# Reviewing a minibinder against a bacterial GxxExxY protein

A tyrosine on one helix of this bacterial GxxExxY protein marks the site under review, which spans that helix and the nearby strands and loops. The binder is a helical minibinder of 63 residues. Nothing here is measured: the structures are predictions, and every statement about binding is deduced from them.

Target sequence: MEEKILYKDESYELVGCAYRVFNSLGYGDHERIYGNAYVIELEEKGFKFKRELCCRRFHKGKQVGKYFLDFLVKKEHHIVVELKVGREIHLRFKKQVLQYLQATGIRLGIIFLFSPSGVVFERIIL

Starting binder sequence: MIKIYSKEKLFMIKQLVSYLFKDGKNSKNYKKVEKLLKAMKKAKNKKEWQKLFKKLKEVLDEE

The two are predicted to dock like this:
Amino acid sequence: MEEKILYKDESYELVGCAYRVFNSLGYGDHERIYGNAYVIELEEKGFKFKRELCCRRFHKGKQVGKYFLDFLVKKEHHIVVELKVGREIHLRFKKQVLQYLQATGIRLGIIFLFSPSGVVFERIIL
Amino acid sequence: MIKIYSKEKLFMIKQLVSYLFKDGKNSKNYKKVEKLLKAMKKAKNKKEWQKLFKKLKEVLDEE
Repeated sequence: MEEKILYKDESYELVGCAYRVFNSLGYGDHERIYGNAYVIELEEKGFKFKRELCCRRFHKGKQVGKYFLDFLVKKEHHIVVELKVGREIHLRFKKQVLQYLQATGIRLGIIFLFSPSGVVFERIIL
Repeated sequence: MIKIYSKEKLFMIKQLVSYLFKDGKNSKNYKKVEKLLKAMKKAKNKKEWQKLFKKLKEVLDEE
């Protein structure tokens, strides 16, 4: 079976943006700084984007919490992008992205981890 | 079992619509979305809700 990369060109571009940010900044900055640098990359590559997607959680119709995803980006397709700084991509981050995809019908999210040893990423596909 | 209980999903969808149509609430697509959201609130079963959601997703993909 041939392996298909969902939204291949957009996915490759978004990965490239993360690598260029890391190549410039290295490890050791606050997560917000990587986010701000990623915005510069998105603008240069011609992506539309919105920041700080607020996601609310409910129990019995009442809001019990919220979390934020970093970016909704688009050239042809909507893609969620989440940036993290640390040593691993925690399961909670994957769950949050998947929940947003399931709720909205968006098919692809990408989590980029800026780690001491480099950029790691994971695609979450609905 | 998939929960058809749509309150959380509907709030997230409405927020996404607000982001996508911040400056364009007079657009043809916004009018379609608004109509679909109203119908989804009134959906009487899971099959109807899912059918409307698929139509909504198609419209949102254009934005």

That tyrosine is the target's Tyr100, and the binder's Met12 rests against it. The binder's first helix supplies most of the starting interface, with help from its third helix and C-terminus. Each mutant is built on the reference, meaning the best design so far, and compared with it. All substitutions are in the binder.

## E8F+F53I

E8F+F53I ranks lower than the starting design. In the reference, the binder's Glu8 forms a salt bridge with target Arg57 and leans on Phe58, while binder Phe53 covers target Thr104 and Gly105. The mutant cannot be placed reliably on the target. Losing the charge pair is a plausible cause, but the two substitutions cannot be separated.

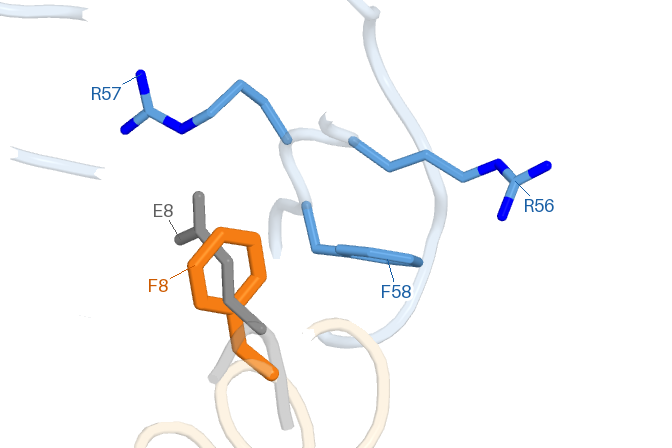
E8F near target Arg56, Arg57 and Phe58, overlaid on the reference pose, with the old side chain gray, the new one orange and target residues blue. The close-ups each come from a single predicted structure, whose polar contacts are dashed; the text goes by what most predictions agree on, which may be fewer bonds.

## I13S+Y19L

Predicted binding is weaker with I13S+Y19L. Binder Ile13 only grazes target Ala103, whereas binder Tyr19 lies against target Lys50. Both substitutions shrink a side chain, and no dependable binding mode remains. The tyrosine has more contact to lose, though a polar serine might also unsettle the helix.

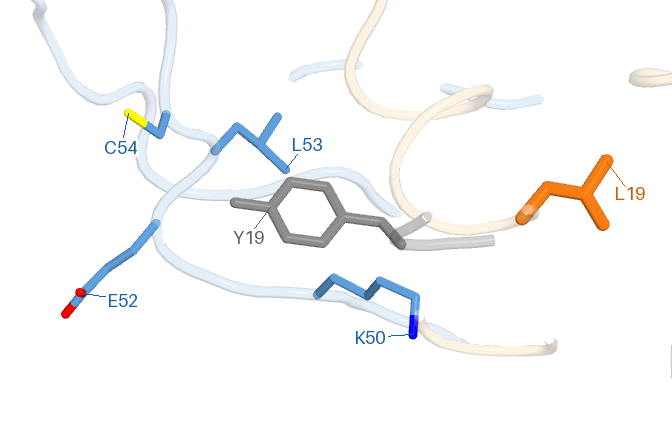
Y19L overlaid on the reference pose, beside target Lys50, Glu52, Leu53 and Cys54.

## E8P+F11N

The E8P+F11N mutant ranks lower, and its position on the target is uncertain. Proline removes the acid that pairs with target Arg57 and may distort the first helix. Binder Phe11 has no consistent target contact at this stage, so the contacts say little about the asparagine.

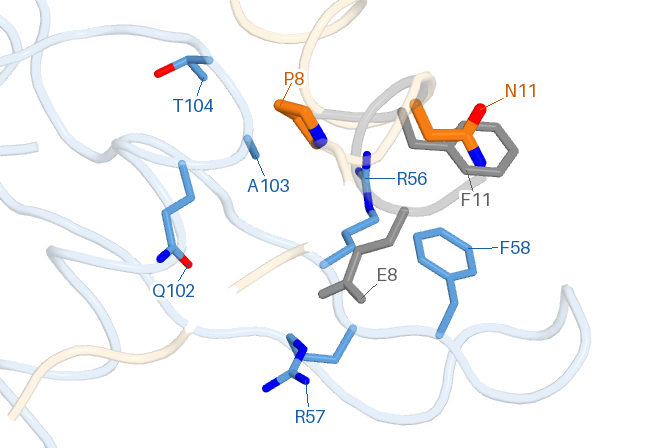
E8P+F11N superposed on the reference pose, with target Arg56 to Phe58 and Gln102 to Thr104.

## F11N+E63D

F11N+E63D lowers predicted affinity and leaves the docking unresolved. Binder Glu63 hydrogen-bonds to target Lys48 and Lys74 through backbone atoms, which aspartate should equally allow. The contacts do not explain this result, although asparagine at position 11 is a poor helix former.

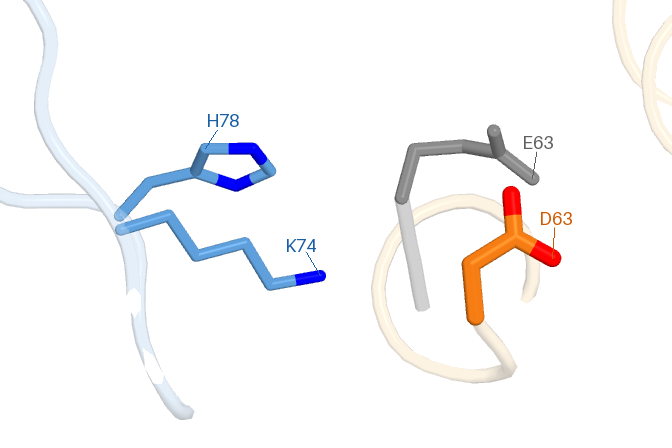
E63D superposed on the reference pose, near target Lys74 and His78.

## Y19A+L20F

With Y19A+L20F, the design ranks lower. Alanine strips away the ring that meets target Lys50, and phenylalanine adds bulk where binder Leu20 sits against target His78. Either could account for the lack of a trustworthy complex. The starting design remains the reference.

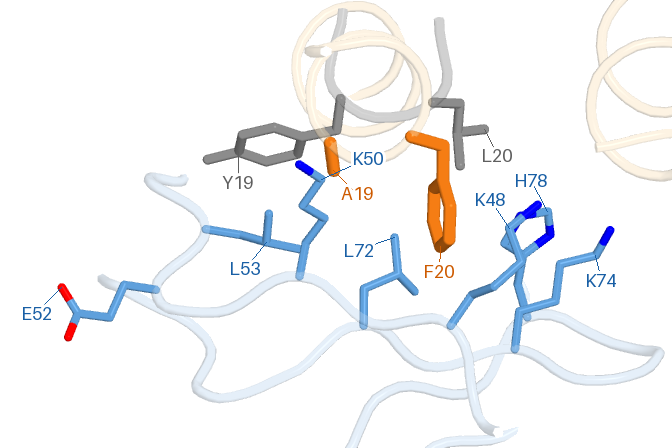
Y19A+L20F among target residues including Lys50, Leu72, Lys74 and His78.

## Y5T+Q15E

Predicted binding is far stronger for Y5T+Q15E, which becomes the reference. Neither tyrosine nor threonine at position 5 holds a lasting target contact. Binder Gln15 lies against target Cys54 and hydrogen-bonds to its backbone, whereas Glu15 only brushes it.

The gains appear elsewhere: binder Ile2 now settles against target Lys95 and Leu98 and makes a backbone hydrogen bond to Gln102. A smaller residue at position 5 may let the N-terminal loop reach the target helix, and an acid may suit the neighborhood of target Arg56. Neither substitution can be credited alone.

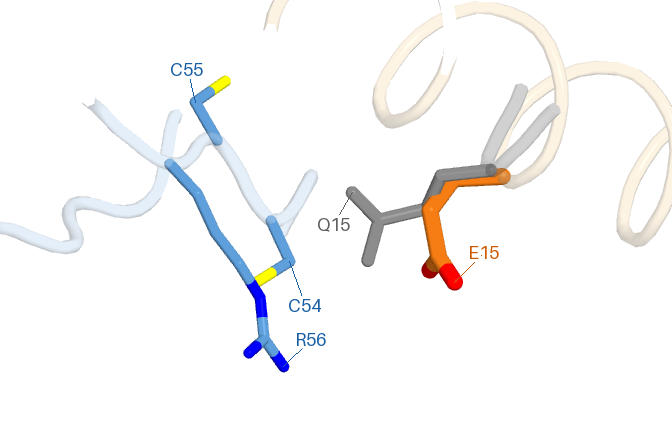
Q15E beside target Cys54, Cys55 and Arg56.

## L16I+Y19R

L16I+Y19R ranks far lower than the new reference, with no credible placement. In the reference, binder Leu16 contacts target Thr104, and binder Tyr19 spans target Lys50 and Leu72 while hydrogen-bonding to the Phe49 backbone. Arginine trades that ring for a positive charge beside a lysine, and isoleucine branches close to the helix backbone. Both are plausible liabilities.

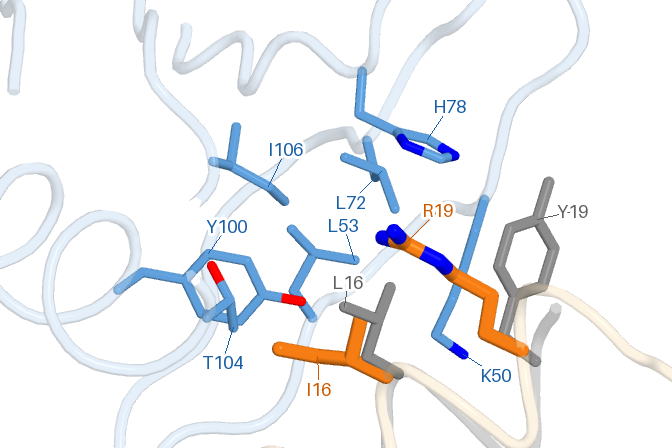
L16I+Y19R set onto the reference pose, with target Lys50, Leu72, Tyr100 and Thr104 among the residues drawn.

## T5F+K9H

Predicted affinity is much lower for T5F+K9H. Binder His9 keeps the contact that Lys9 makes with target Ala103 and adds a hydrogen bond to its backbone. Phe5, like Thr5, stays largely clear of the target, but binder Ile2 loses its hold on target Lys95, Leu98 and Gln102.

Those contacts are absent with either tyrosine or phenylalanine at position 5, suggesting that a ring there hinders the loop. The histidine could also contribute.

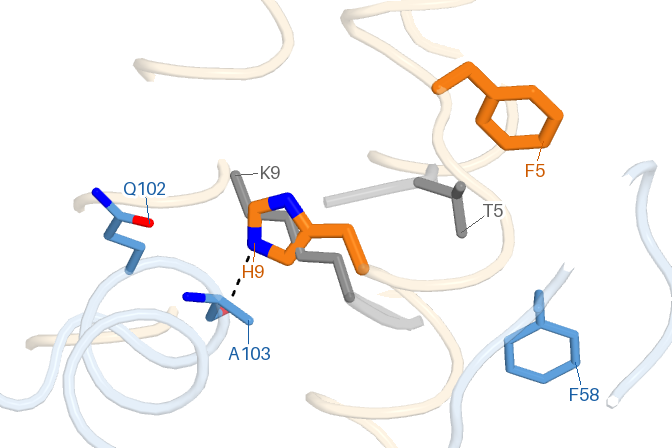
T5F+K9H with target Phe58, Gln102 and Ala103.

## K9P+F11L

The K9P+F11L mutant ranks much lower and has no well-defined bound position. In this reference, binder Lys9 meets target Ala103, and binder Phe11 rests on target Cys54 and Arg56. Proline cannot donate the backbone hydrogen bond a helix needs, making it the likelier culprit, though the leucine is not tested alone.

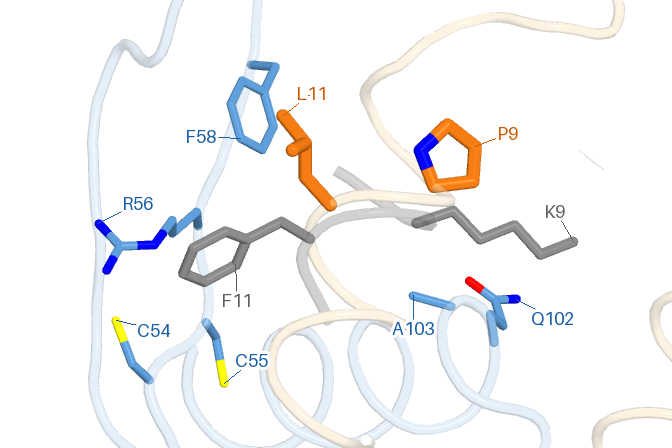
K9P+F11L near target Cys54 to Arg56, Phe58, Gln102 and Ala103.

## K7A+L60F

K7A+L60F makes predicted binding far weaker. Binder Lys7 lies along target Phe58 and hydrogen-bonds to the Gly61 backbone, a reach that alanine lacks. Binder Leu60 only skims target His78, but a ring there might crowd the interface or the binder's core. The modelled complex is too uncertain to tell which matters.

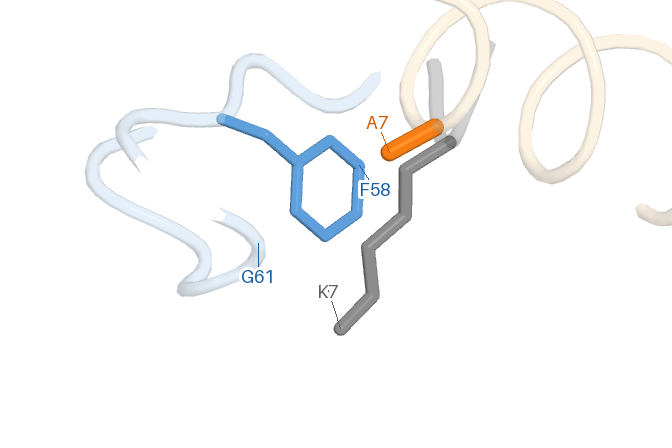
K7A next to target Phe58 and Gly61.

## M1R+F53Y

The design ranks lower with M1R+F53Y. Binder Met1 rests on target Gln102, while Arg1 makes only glancing contact with Leu98 and Gln102. Binder Phe53 covers target Ala103, Thr104 and Gly105, and Tyr53 instead hydrogen-bonds to the backbone of Thr104 and Gly105. Polar groups pay a price for leaving water, so the new bonds may not make up for the nonpolar contact lost at either position.

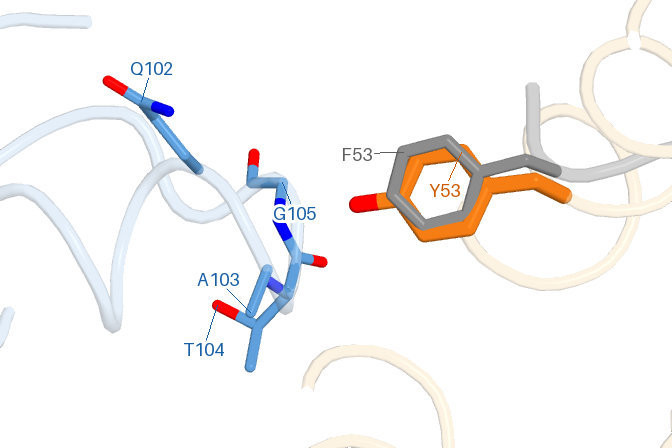
F53Y beside target Gln102, Ala103, Thr104 and Gly105.

## F11A+D61K

Predicted affinity is about the same for F11A+D61K, and the reference is kept. Binder Ala11 touches target Phe58 in place of Cys54 and Arg56. Binder Lys61 gives up the backbone hydrogen bond that Asp61 makes to target Lys74 and just reaches Gly105.

Elsewhere, binder Glu15 gains a salt bridge with target Arg56, and binder Lys57 gains contact with Thr104 and a hydrogen bond to the Gln102 backbone. Binder Ile2 lets go of target Leu98 and Gln102, and binder Ile4 also leaves Gln102. Gains and losses appear to cancel, and a ring at position 11 is evidently dispensable in this combination.

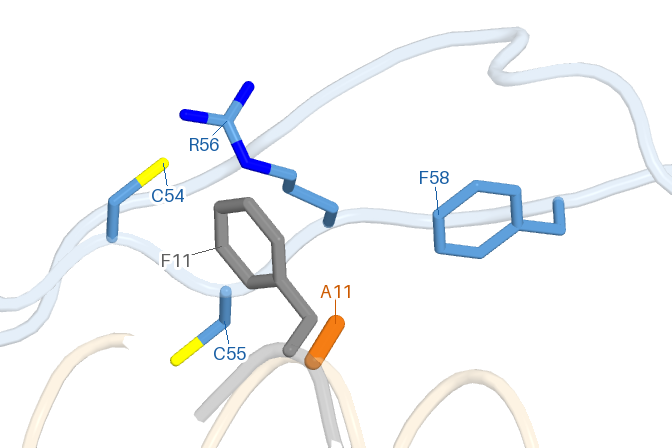
F11A with target Cys54, Cys55, Arg56 and Phe58.

## K9L+E63Q

K9L+E63Q ranks lower. Binder Leu9 still contacts target Ala103, and binder Gln63 keeps the backbone hydrogen bond to target Lys74. The visible loss is between binder Phe53 and target Thr104. Removing an acid near a lysine may also cost some attraction, but the contacts give only a partial explanation.

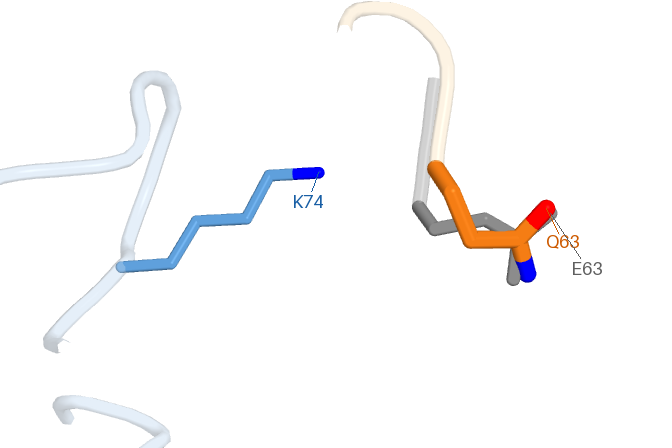
E63Q near target Lys74.

## E8I+F11Y

Predicted binding is much weaker with E8I+F11Y, and the mutant finds no convincing fit. Isoleucine can reproduce neither the salt bridge from binder Glu8 to target Arg57 nor its hydrogen bond to the Phe58 backbone. Tyrosine adds a hydroxyl to the ring that meets target Cys54 and Arg56. Phenylalanine, proline and isoleucine at position 8 all accompany a drop, which points toward the acid, although each comes with another substitution.

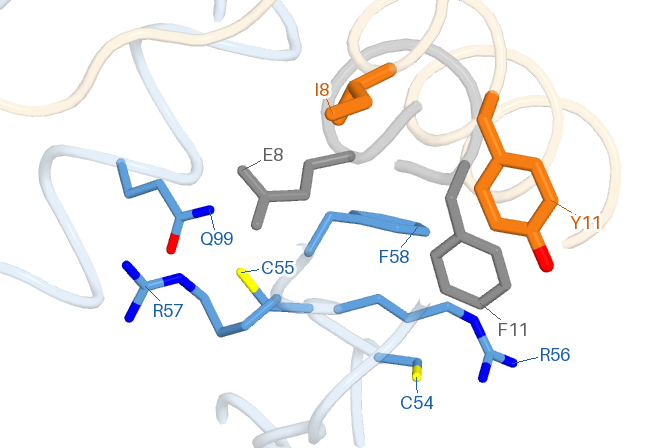
E8I+F11Y with target Cys54 to Phe58 and Gln99.

## M12E+E62Y

M12E+E62Y ranks far lower, without a reliable bound arrangement. Binder Met12 fits among target Cys55, Tyr100 and Ala103, while binder Glu62 is only marginally in touch with target Lys74. Burying a carboxylate in the methionine's largely nonpolar surroundings is probably the greater cost.

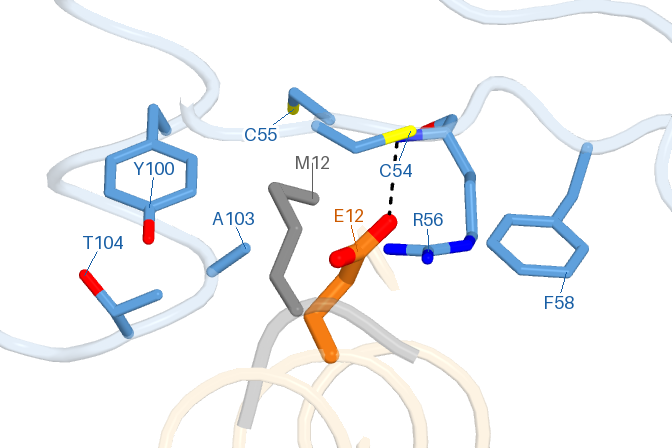
M12E amid target residues including Cys55, Tyr100, Ala103 and Thr104.

## L16K+E63L

For L16K+E63L, predicted affinity is far lower and the binder's placement is in doubt. Lysine brings a charge to the spot where binder Leu16 meets target Thr104. Leucine at position 63 could still bond to target Lys74 through its backbone, but it lacks the acid. Both substitutions make the binder more positive against a site already rich in lysine and arginine, which may add to the penalty.

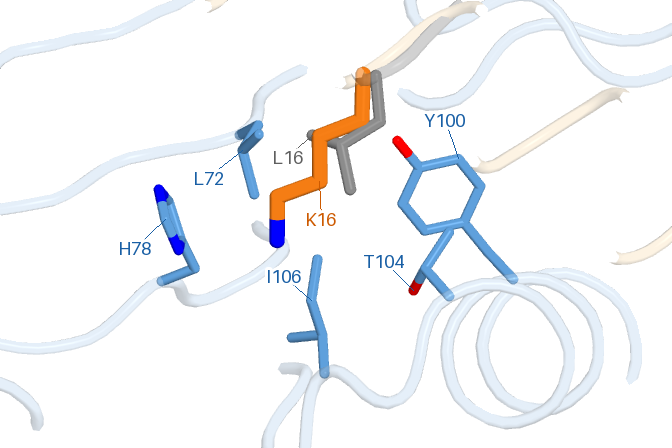
L16K placed on the reference pose, near target Leu72, His78, Tyr100, Thr104 and Ile106.

## I4S+F53L

I4S+F53L ranks higher and becomes the reference. Binder Ile4 lies against target Gln99 and Gln102, whereas Ser4 hydrogen-bonds to Gln99, a natural pairing of small hydroxyl and amide. Binder Leu53 keeps the phenylalanine's contacts with target Ala103 and Thr104 but no longer covers Gly105.

Binder Ile13 now rests on target Ala103, while binder Ile2 loses its backbone hydrogen bond to Gln102. The smaller side chains may let the binder sit more snugly on the target helix, though their separate contributions are unknown.

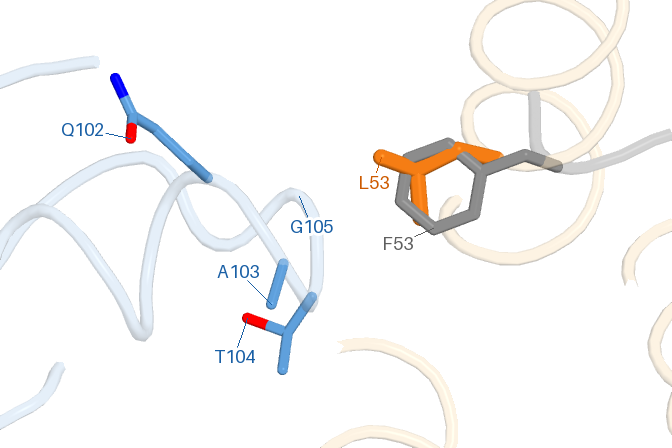
F53L beside target Gln102, Ala103, Thr104 and Gly105.

## The resulting design

The best design overall carries I4S+Y5T+Q15E+F53L. It ranks far higher than the start, and its interface is predicted with confidence.

Final binder sequence: MIKSTSKEKLFMIKELVSYLFKDGKNSKNYKKVEKLLKAMKKAKNKKEWQKLLKKLKEVLDEE

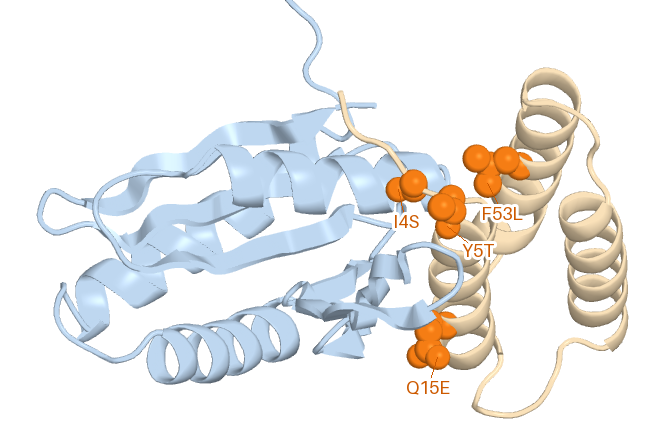
The whole final complex, with the target pale blue, the binder pale orange and the side chains that differ from the start shown as orange spheres.

## What the predictions favor

Because substitutions come in pairs, these preferences are inferences. The predictions favor a nonpolar center, with binder Met12 against target Cys55, Gln99, Tyr100 and Ala103, and binder Ile13, Leu16 and Leu53 covering target Ala103 and Thr104. Mutants with a charge at position 12 or 16 rank far lower. At position 53, leucine appears in an improved design, while isoleucine and tyrosine do not.

Around that center, the favored binder offers an acid at position 8 for target Arg57, Lys7 for target Phe58 and Gly61, and Tyr19 for target Phe49, Lys50 and Leu72. Binder Leu20 meets target His78. The C-terminus bonds to target Lys48 and Lys74 through backbone atoms, and no mutant replacing Glu63 matches its reference. Position 11 tolerates alanine in one combination, and the Gln15 hydrogen bond is expendable.

At the N-terminus, the predictions favor small polar residues at positions 4 and 5, with binder Ser4 bonding to target Gln99 and binder Ile2 lying on target Lys95, Leu98 and Gln99. They disfavor a ring at position 5, proline in the first helix, and the loss of Glu8 or Tyr19. An added hydrogen bond is no guarantee of stronger predicted binding when nonpolar contact is given up along with it.